The target is the delta prime subunit of bacterial polymerase III.

Target sequence: MHAFLLLNTDPEEFAKKIEAKIIPFSLQKIEDARDLKKIIKFTFNEKTAIVINDIDKATEEASNAFLKNLEEPNKNIIYILTATNLNNVLPTIVSRCEVIKLESRIQNLESSYQTKEFLGQSLTKKFEMVGKIKERIDAIEFVNNLILTERENNNYKNMENYLYTLKNLKANGNISLQMTNLVVTMGSHG

Starting minibinder sequence: MEELVRILESRGLEPELIEEYYGMIERLYDAAEESGELDFVYNMFRKHGDRIVELIRKMKAASQ

Predicted structure:
Amino acid sequence: MHAFLLLNTDPEEFAKKIEAKIIPFSLQKIEDARDLKKIIKFTFNEKTAIVINDIDKATEEASNAFLKNLEEPNKNIIYILTATNLNNVLPTIVSRCEVIKLESRIQNLESSYQTKEFLGQSLTKKFEMVGKIKERIDAIEFVNNLILTERENNNYKNMENYLYTLKNLKANGNISLQMTNLVVTMGSHG
Amino acid sequence: MEELVRILESRGLEPELIEEYYGMIERLYDAAEESGELDFVYNMFRKHGDRIVELIRKMKAASQ
């Protein structure tokens, strides 16, 4: 993963946490995407974050031009994008980013421990646990953590269901419905 | 909404449990209607009705 989409989160604080140098970059029109390509031609010897604020306010043309840079990763370059409203970001960009809300990352550390516990719980307890998840970003991170945990354990029984839920959450599916469906479908194969 | 209830009835969920948990079912239906996802919730109930019945029965048992 070399691209992060931060919702209402300070990109400077995030870049510091991942130990990356910051190069701020303005992307508003298609020419800006061409200028970005010139910048990333340089060899970077250390982790460098290209920070683009307000990707949800860029023109569709500029966003599509930028997408090409996301598809051709540079070894030491990471993209940090910010947005206020996830729904205004091109879905193709969202699908290539790890979506981050800073408050959600703190909760996701606790949720990561909860996902290990979650997998061992009864159906009723699982339903109660997912019912506490009210924010889309928290739901996405919870499902991502389930995928990671189960991959580490070589358990692929529910993986297709997790990926389906993740796709629907990223496409603005109803959080309660998606998380309820996830719990109901778990164990259908076991 | 009535179809969701009929699905649960056809899967053997006790009438008293349907009545007790009607509000939960209604909230799922209303959320789906508001988000334009009624087909999703109908398919969930049709495909996984037995699991939903099991969930409701276990929720009742856990509440005692």
């Amino acid at each position: 993963m070399h691209a992060f989409l931060l919702l209402n989160t300070d990109p400077e604080e995030f870049a510091k946490k991942i130990e990356a140098k910051i190069i701020p970059f303005s992307l508003q029109k298609i020419e800006d995407a061409r200028d970005l390509k010139k910048i990333i031609k340089f060899t970077f010897n250390e982790k460098t974050a290209i920070v683009i604020n307000d990707i949800d306010k860029a023109t569709e043309e500029a966003s599509n031009a930028f997408l090409k840079n996301l598809e051709e990763p540079n070894k030491n370059i990471i993209y940090i994008l910010t947005a206020t409203n996830l729904n205004n970001v091109l879905p193709t960009i969202v699908s290539r980013c790890e979506v981050i809300k800073l408050e959600s990352r703190i909760q996701n550390l606790e949720s990561s421990y909860q996902t290990k516990e979650f997998l061992g719980q009864s159906l009723t307890k699982k339903f109660e646990m997912v019912g506490k998840i009210k924010e889309r970003i928290d739901a996405i991170e919870f499902v991502n953590n389930l995928i990671l945990t189960e991959r580490e354990n070589n358990n692929y029984k529910n993986m297709e269901n997790y990926l389906y839920t993740l796709k629907n959450l990223k496409a603005n599916g109803n959080i309660s419905l998606q998380m309820t469906n996830l719990v109901v479908t778990m164990g259908s194969h076991g | 909404m009535e179809e969701l209830v009929r699905i649960l009835e056809s899967r053997g969920l006790e009438p008293e449990l349907i009545e007790e948990y009607y509000g939960m079912i209604e909230r799922l239906y209303d959320a789906a209607e508001e988000s334009g996802e009624l087909d999703f919730v109908y398919n969930m109930f049709r495909k996984h009705g037995d699991r939903i019945v099991e969930l409701i029965r276990k929720m009742k048992a856990a509440s005692q």

All structures and effects on binding described here are computed predictions, not laboratory measurements.

## Design 1

Q: The starting binder has no reliably modelled position on the target, so Glu54, in its third helix, has no known partners. What does Glu54→Tyr do?

A: Predicted binding stays about the same. Trading a negative charge for an aromatic ring leaves the placement just as uncertain, and the starting sequence remains the best design so far.

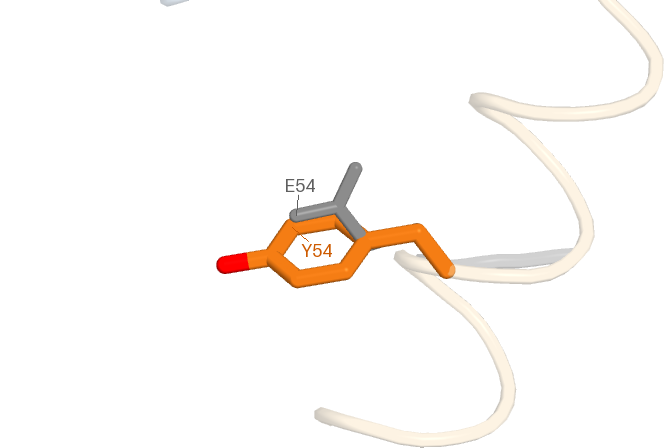
Glu54→Tyr is shown with no target residue near enough to draw; close-ups use gray for the old side chain, orange for the new and blue for the target. Dashes in these pictures mark polar contacts in a single prediction; some don't hold up in repeat predictions, and the text doesn't count them.

## Design 2

Q: How does the starting binder respond to Met24→Leu in helix 2, with Glu37→Asp and Gly49→Ile in helix 3? None of the old residues has established contacts.

A: The combination is disfavored by the calculation. It branches one side chain, shortens an acid and adds bulk in place of glycine, but without a dependable model of the complex, contacts cannot explain the decline.

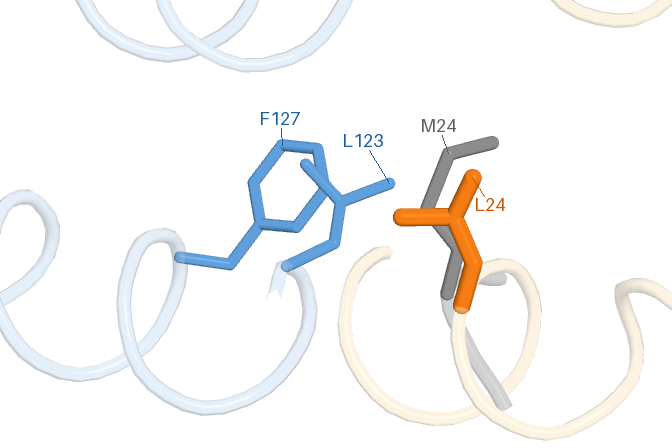
Met24→Leu is shown near the target's Leu123 and Phe127.

## Design 3

Q: What about Ala32→Tyr in helix 2, together with Phe40→Gln and Arg51→Tyr in helix 3, again at positions with no known partners?

A: This is a poorer predicted binder than the start. Adding tyrosine rings while removing the phenylalanine does not settle the binder on the target, and the effects of the individual mutations cannot be separated.

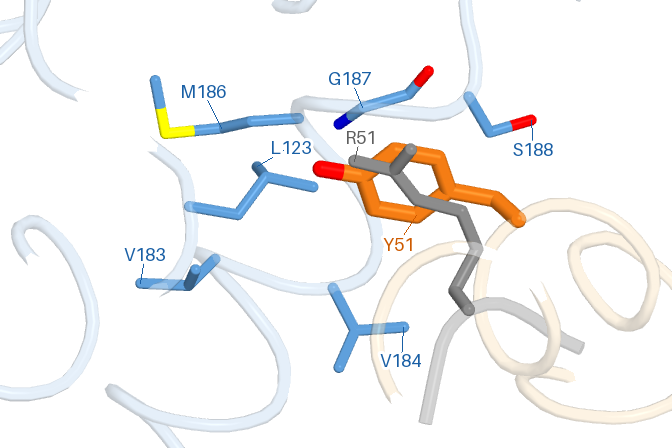
Arg51→Tyr is shown with the target's Leu123, Val184, Met186 and Ser188.

## Design 4

Q: Phe40→Thr, Met44→Gln and His48→Asn place small or medium polar side chains along one face of helix 3, whose contacts are still undefined. What follows?

A: The modelled interaction gets weaker, and the placement stays unresolved. Losing the hydrophobic phenylalanine and methionine may leave less surface worth burying, though no single mutation can be blamed.

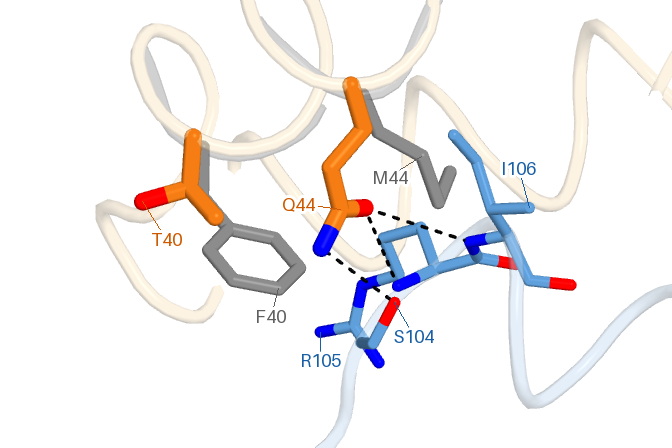
Phe40→Thr and Met44→Gln are shown with the target's Ser104, Arg105 and Ile106.

## Design 5

Q: What happens with Leu28→Phe in helix 2, plus Met44→Arg and Ile52→Met in helix 3? Each replaces a hydrophobic residue whose partners are not yet known.

A: These mutations are predicted to weaken binding. A charge at position 44 could be costly if it has to be buried, but no trustworthy arrangement emerges to check that idea. The starting sequence is still the best design so far.

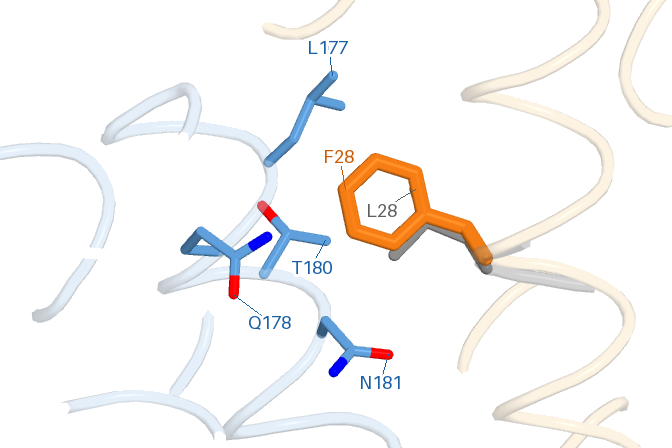
Leu28→Phe is shown beside the target's Leu177, Gln178, Thr180 and Asn181.

## Design 6

Q: His48 lies in helix 3 of the starting binder, without assigned contacts. What does His48→Asn do alone?

A: It is favored by the calculation and gives the new best design so far. The binder now has a credible position, with Asn48 resting against the target's Val184. A compact, neutral amide may fit here more easily than a histidine ring. Design 4 contained the same mutation, so its companions at positions 40 and 44 apparently outweighed the benefit.

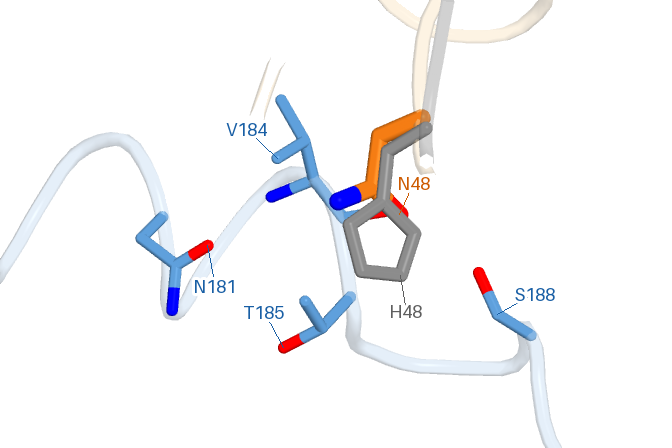
His48→Asn is shown with the target's Asn181, Val184, Thr185 and Ser188.

## Design 7

Q: With Asn48 in place, the binder's Arg51 lies against the target's Leu123 and hydrogen-bonds to the backbone of Met186. What is the effect of Arg51→Val?

A: The modelled interaction gets much stronger, and Val51 joins Asn48 in the best design so far. The hydrogen bond is gone, but valine keeps Leu123 and also meets the target's Val184, Gly187 and Ser188. This largely nonpolar patch probably suits a short hydrophobic side chain better than a long, flexible, charged one.

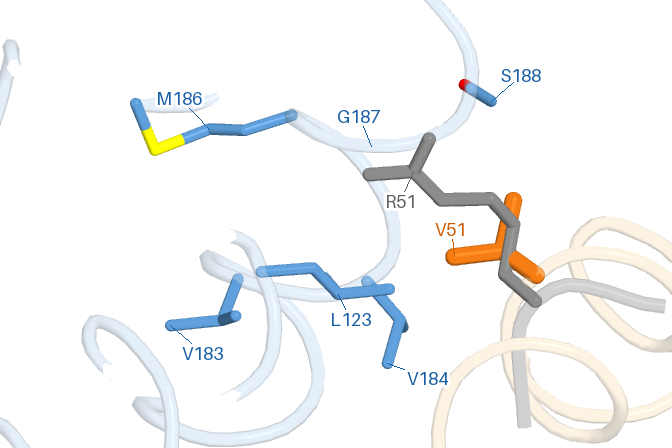
Arg51→Val is shown among the target's Leu123, Val184, Met186, Gly187 and Ser188.

## Design 8

Q: Glu37, in the binder's helix 3, touches the target's Gly173 and Leu177 and hydrogen-bonds to Gln178 and the backbone of Asn174. How does Glu37→Ile fare?

A: It is a far poorer predicted binder, with no dependable placement left. Isoleucine offers hydrophobic surface but cannot accept hydrogen bonds, so the glutamate's polar links to this loop and the neighboring helix probably help hold the binder in position.

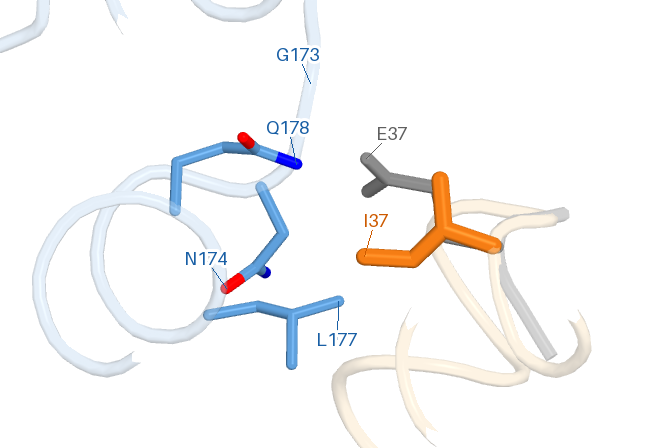
Glu37→Ile is shown with the target's Gly173, Asn174, Leu177 and Gln178.

## Design 9

Q: In helix 2, the binder's Ala31 grazes the target's Asn174, and Ala32 grazes Leu177. In helix 3, Met59 sits against the target's Phe127. What comes of Ala31→Glu, Ala32→His and Met59→His?

A: The calculation strongly disfavors the set, and the binder's position becomes uncertain. Larger residues may crowd the alanine sites, or histidine may be too polar a partner for Phe127. This design cannot distinguish those explanations.

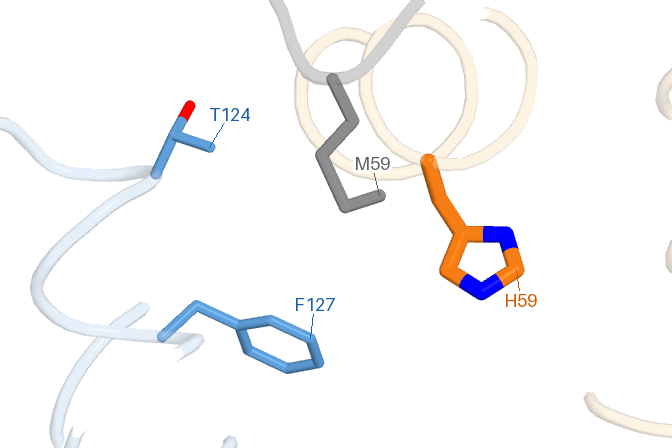
Met59→His is shown near the target's Thr124 and Phe127.

## Design 10

Q: Lys58, toward the end of the binder's helix 3, only brushes the target's Thr124. What does Lys58→Gln bring?

A: It is predicted to weaken binding greatly. Gln58 gains a hydrogen bond to Thr124, and the binder's Ala32 settles against the target's Leu177. However, Glu37 loses its hydrogen bond to the target's Gln178, and Glu54 loses contact with Leu123. The binder seems to shift slightly, so a local gain may come at the expense of contacts elsewhere.

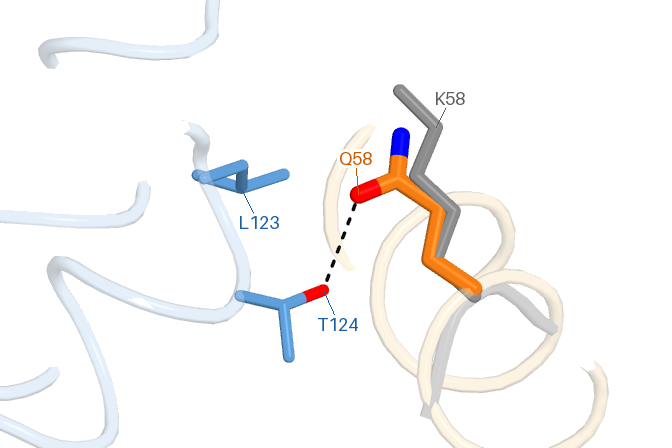
Lys58→Gln is shown with the target's Leu123 and Thr124.

## Design 11

Q: The ring of Phe40, in the binder's helix 3, contacts the target's Tyr164, Leu177, Gln178 and Asn181. What changes with Phe40→Tyr?

A: The modelled interaction becomes far weaker, and the complex is no longer reliably defined. Tyrosine adds only a hydroxyl, which suggests that the site has little spare room or cannot satisfy a polar group at the ring's tip.

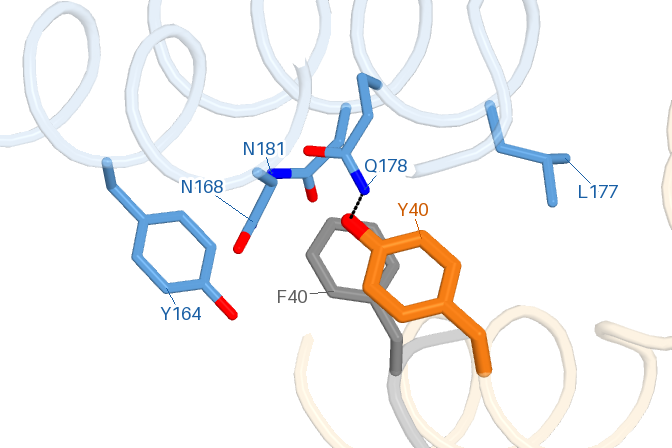
Phe40→Tyr is shown with the target's Tyr164, Asn168, Leu177, Gln178 and Asn181.

## Design 12

Q: Along the binder's helix 3, Met44 lies on the target's Thr180, Asn181 and Val184, Glu54 meets Leu123, and Lys58 lightly touches Thr124. What do Met44→Gln, Glu54→Asp and Lys58→Arg do together?

A: They make a much poorer predicted binder whose placement is unclear. The mutations at 54 and 58 preserve charge, whereas glutamine makes a central hydrophobic contact polar. That makes position 44 a plausible cause, although the others may contribute.

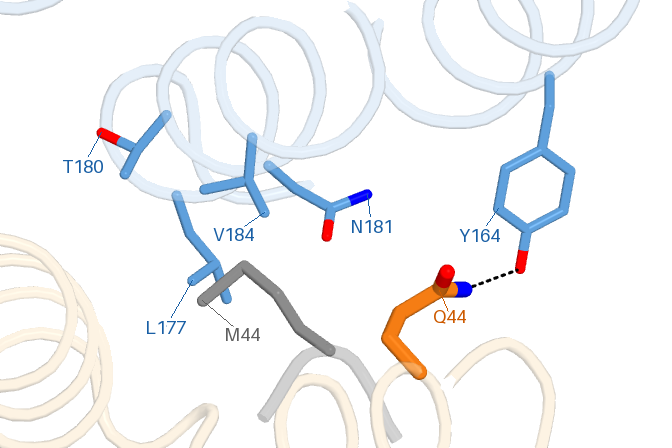
Met44→Gln is shown with the target's Leu177, Thr180, Asn181 and Val184.

## Design 13

Q: What is the result of Lys58→Glu, which reverses the charge of the binder residue that grazes the target's Thr124?

A: This mutation is heavily disfavored by the calculation. Glu58 forms a hydrogen bond to Thr124, and the contacts do not explain the drop. As with glutamine, making that bond is not enough to improve the prediction.

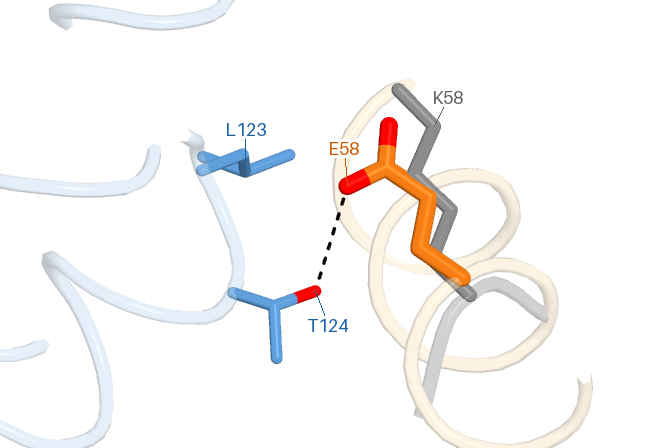
Lys58→Glu is shown beside the target's Leu123 and Thr124.

## Design 14

Q: What does Glu37→Tyr do to the binder, given the glutamate's hydrogen bonds to the target's Asn174 backbone and Gln178?

A: Predicted binding weakens sharply, and the model cannot place the binder with confidence. Tyrosine can form hydrogen bonds, but its hydroxyl sits on a bulky, rigid ring and probably cannot reproduce the geometry of the carboxylate.

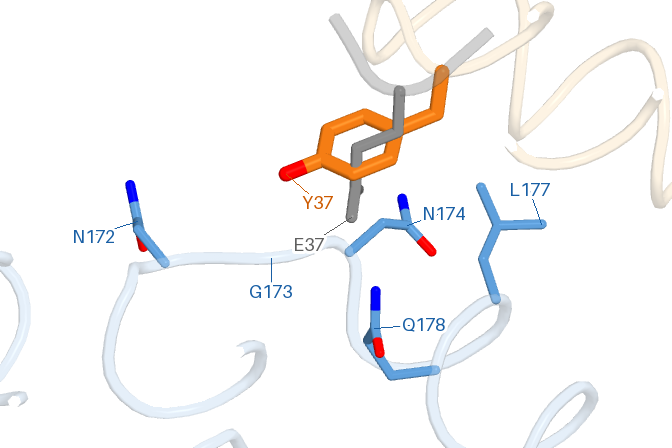
Glu37→Tyr is shown with the target's Asn172, Gly173, Asn174, Leu177 and Gln178.

## Design 15

Q: Glu37→Asp keeps the binder's negative charge on a side chain one carbon shorter. How does it compare with the glutamate that reaches the target's Asn174 and Gln178?

A: It is a far poorer predicted binder, again without a settled position. Charge alone is evidently insufficient. Taken with isoleucine and tyrosine, this suggests that the site needs both the carboxylate and the reach of glutamate.

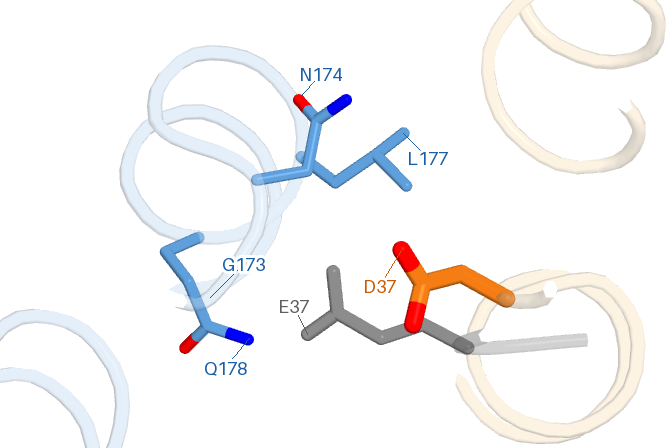
Glu37→Asp is shown with the target's Gly173, Asn174, Leu177 and Gln178.

## Design 16

Q: The binder's Glu37, Phe40 and Met44 cover the target from Gly173 to Val184, with Phe40 also reaching Tyr164. What follows from Glu37→Leu, Phe40→Trp and Met44→Lys?

A: The modelled interaction gets much weaker and loses its defined arrangement. Leucine removes the hydrogen bonding, tryptophan enlarges the ring, and lysine brings charge to a hydrophobic contact. Any of these could be responsible.

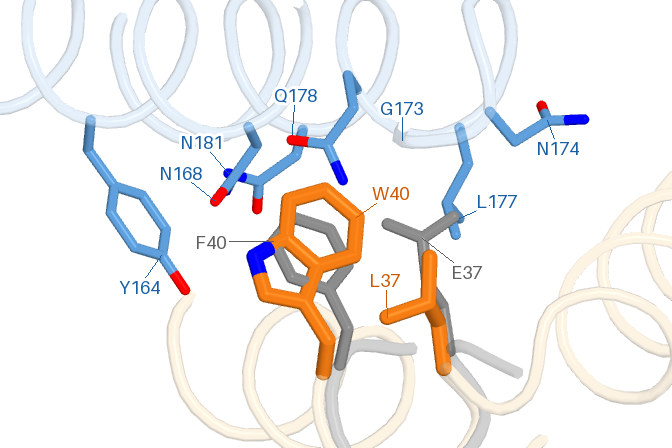
Phe40→Trp and Glu37→Leu are shown with the target's Tyr164, Asn174, Leu177, Gln178 and Asn181.

## Design 17

Q: What does Met44→Glu do on its own, where the binder's methionine rests on the target's Thr180, Asn181 and Val184?

A: It is predicted to weaken binding severely, leaving no reliable placement. Burying a carboxylate against Val184 would mean shedding water with little compensation. The earlier designs with glutamine, arginine or lysine here are consistent with a need for a nonpolar residue, though each carried other mutations. Design 7 remains the best design so far.

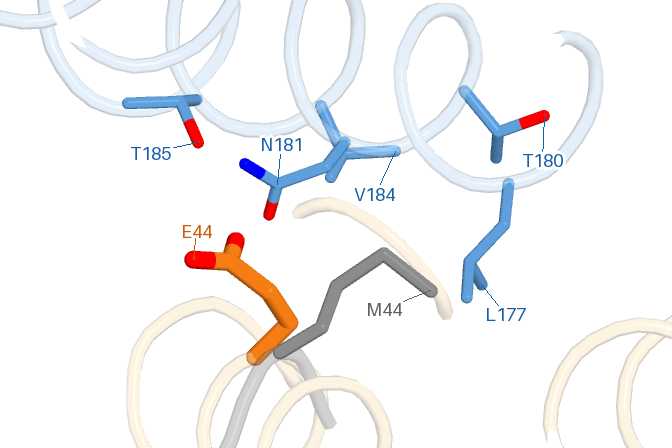
Met44→Glu is shown with the target's Leu177, Thr180, Asn181, Val184 and Thr185.

## Design 18

Q: The binder's Met24, in helix 2, contacts the target's Phe127. Phe40 meets Tyr164, Leu177, Gln178 and Asn181, while Lys58 skims Thr124. What do Met24→Phe, Phe40→Val and Lys58→Glu do together?

A: The combination is favored by the calculation and becomes the best design so far. Phe24 keeps the contact with Phe127, now between aromatic rings. Val40 retains Leu177 and Asn181 but gives up Tyr164 and Gln178. Glu58 hydrogen-bonds to Thr124, while the binder's Leu55 loses contact with that threonine.

Lys58→Glu alone was strongly disfavored, so its companions either compensate for it or change its effect. Aromatic packing at 24 or less crowding at 40 may help, but neither mutation was tried alone.

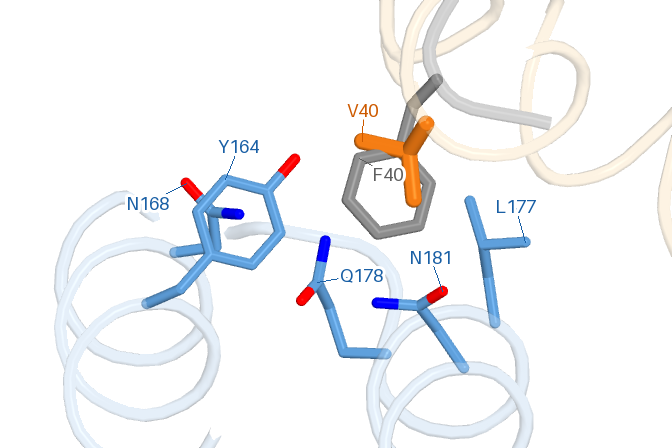
Phe40→Val is shown with the target's Tyr164, Asn168, Leu177, Gln178 and Asn181.

## The final design

Design 18 is the best overall, a far better predicted binder than the start, with a confidently modelled interface. It carries Met24→Phe, Phe40→Val, His48→Asn, Arg51→Val and Lys58→Glu.

Final sequence: MEELVRILESRGLEPELIEEYYGFIERLYDAAEESGELDVVYNMFRKNGDVIVELIREMKAASQ

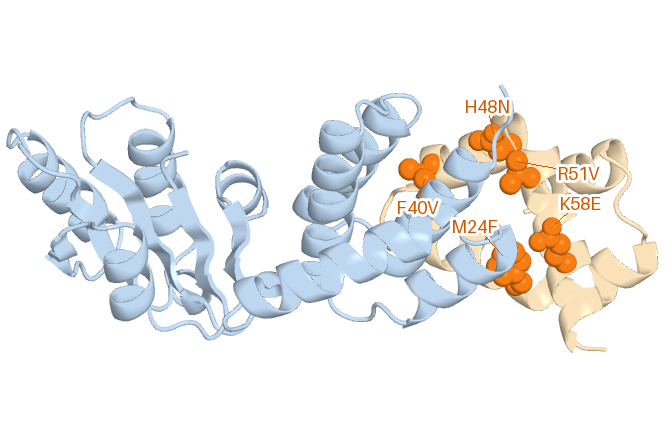
The final complex shows the target in pale blue and the binder in pale orange, with side chains that differ from the start as orange spheres.

## What this target wants

The predictions favor a binder that lays helix 3 along the target's Leu177 to Ser188, supported by helix 2. The center is mostly hydrophobic: the binder's Leu28, Val40 and Val41 gather around the target's Leu177, while Met44, Val51 and Ile52 cover Val184. Nearby, the binder's Phe24, Leu55 and Met59 meet the target's Phe127, and Val51, Glu54 and Leu55 meet Leu123.

The clearest preferences are a small hydrophobic residue at binder position 51, methionine at 44 and asparagine at 48, which in the final model also hydrogen-bonds to the target's Ser188. Position 37 favors glutamate, whose length and carboxylate suit the target's Asn174 backbone and Gln178. Position 40 accommodates phenylalanine or, in the final combination, valine.

The calculations argue against replacing Glu37, even with aspartate, putting charge or polarity at 44, or enlarging the ring at 40. They also caution against changing position 58 just to gain a hydrogen bond to Thr124, since glutamate there is favored only alongside Phe24 and Val40.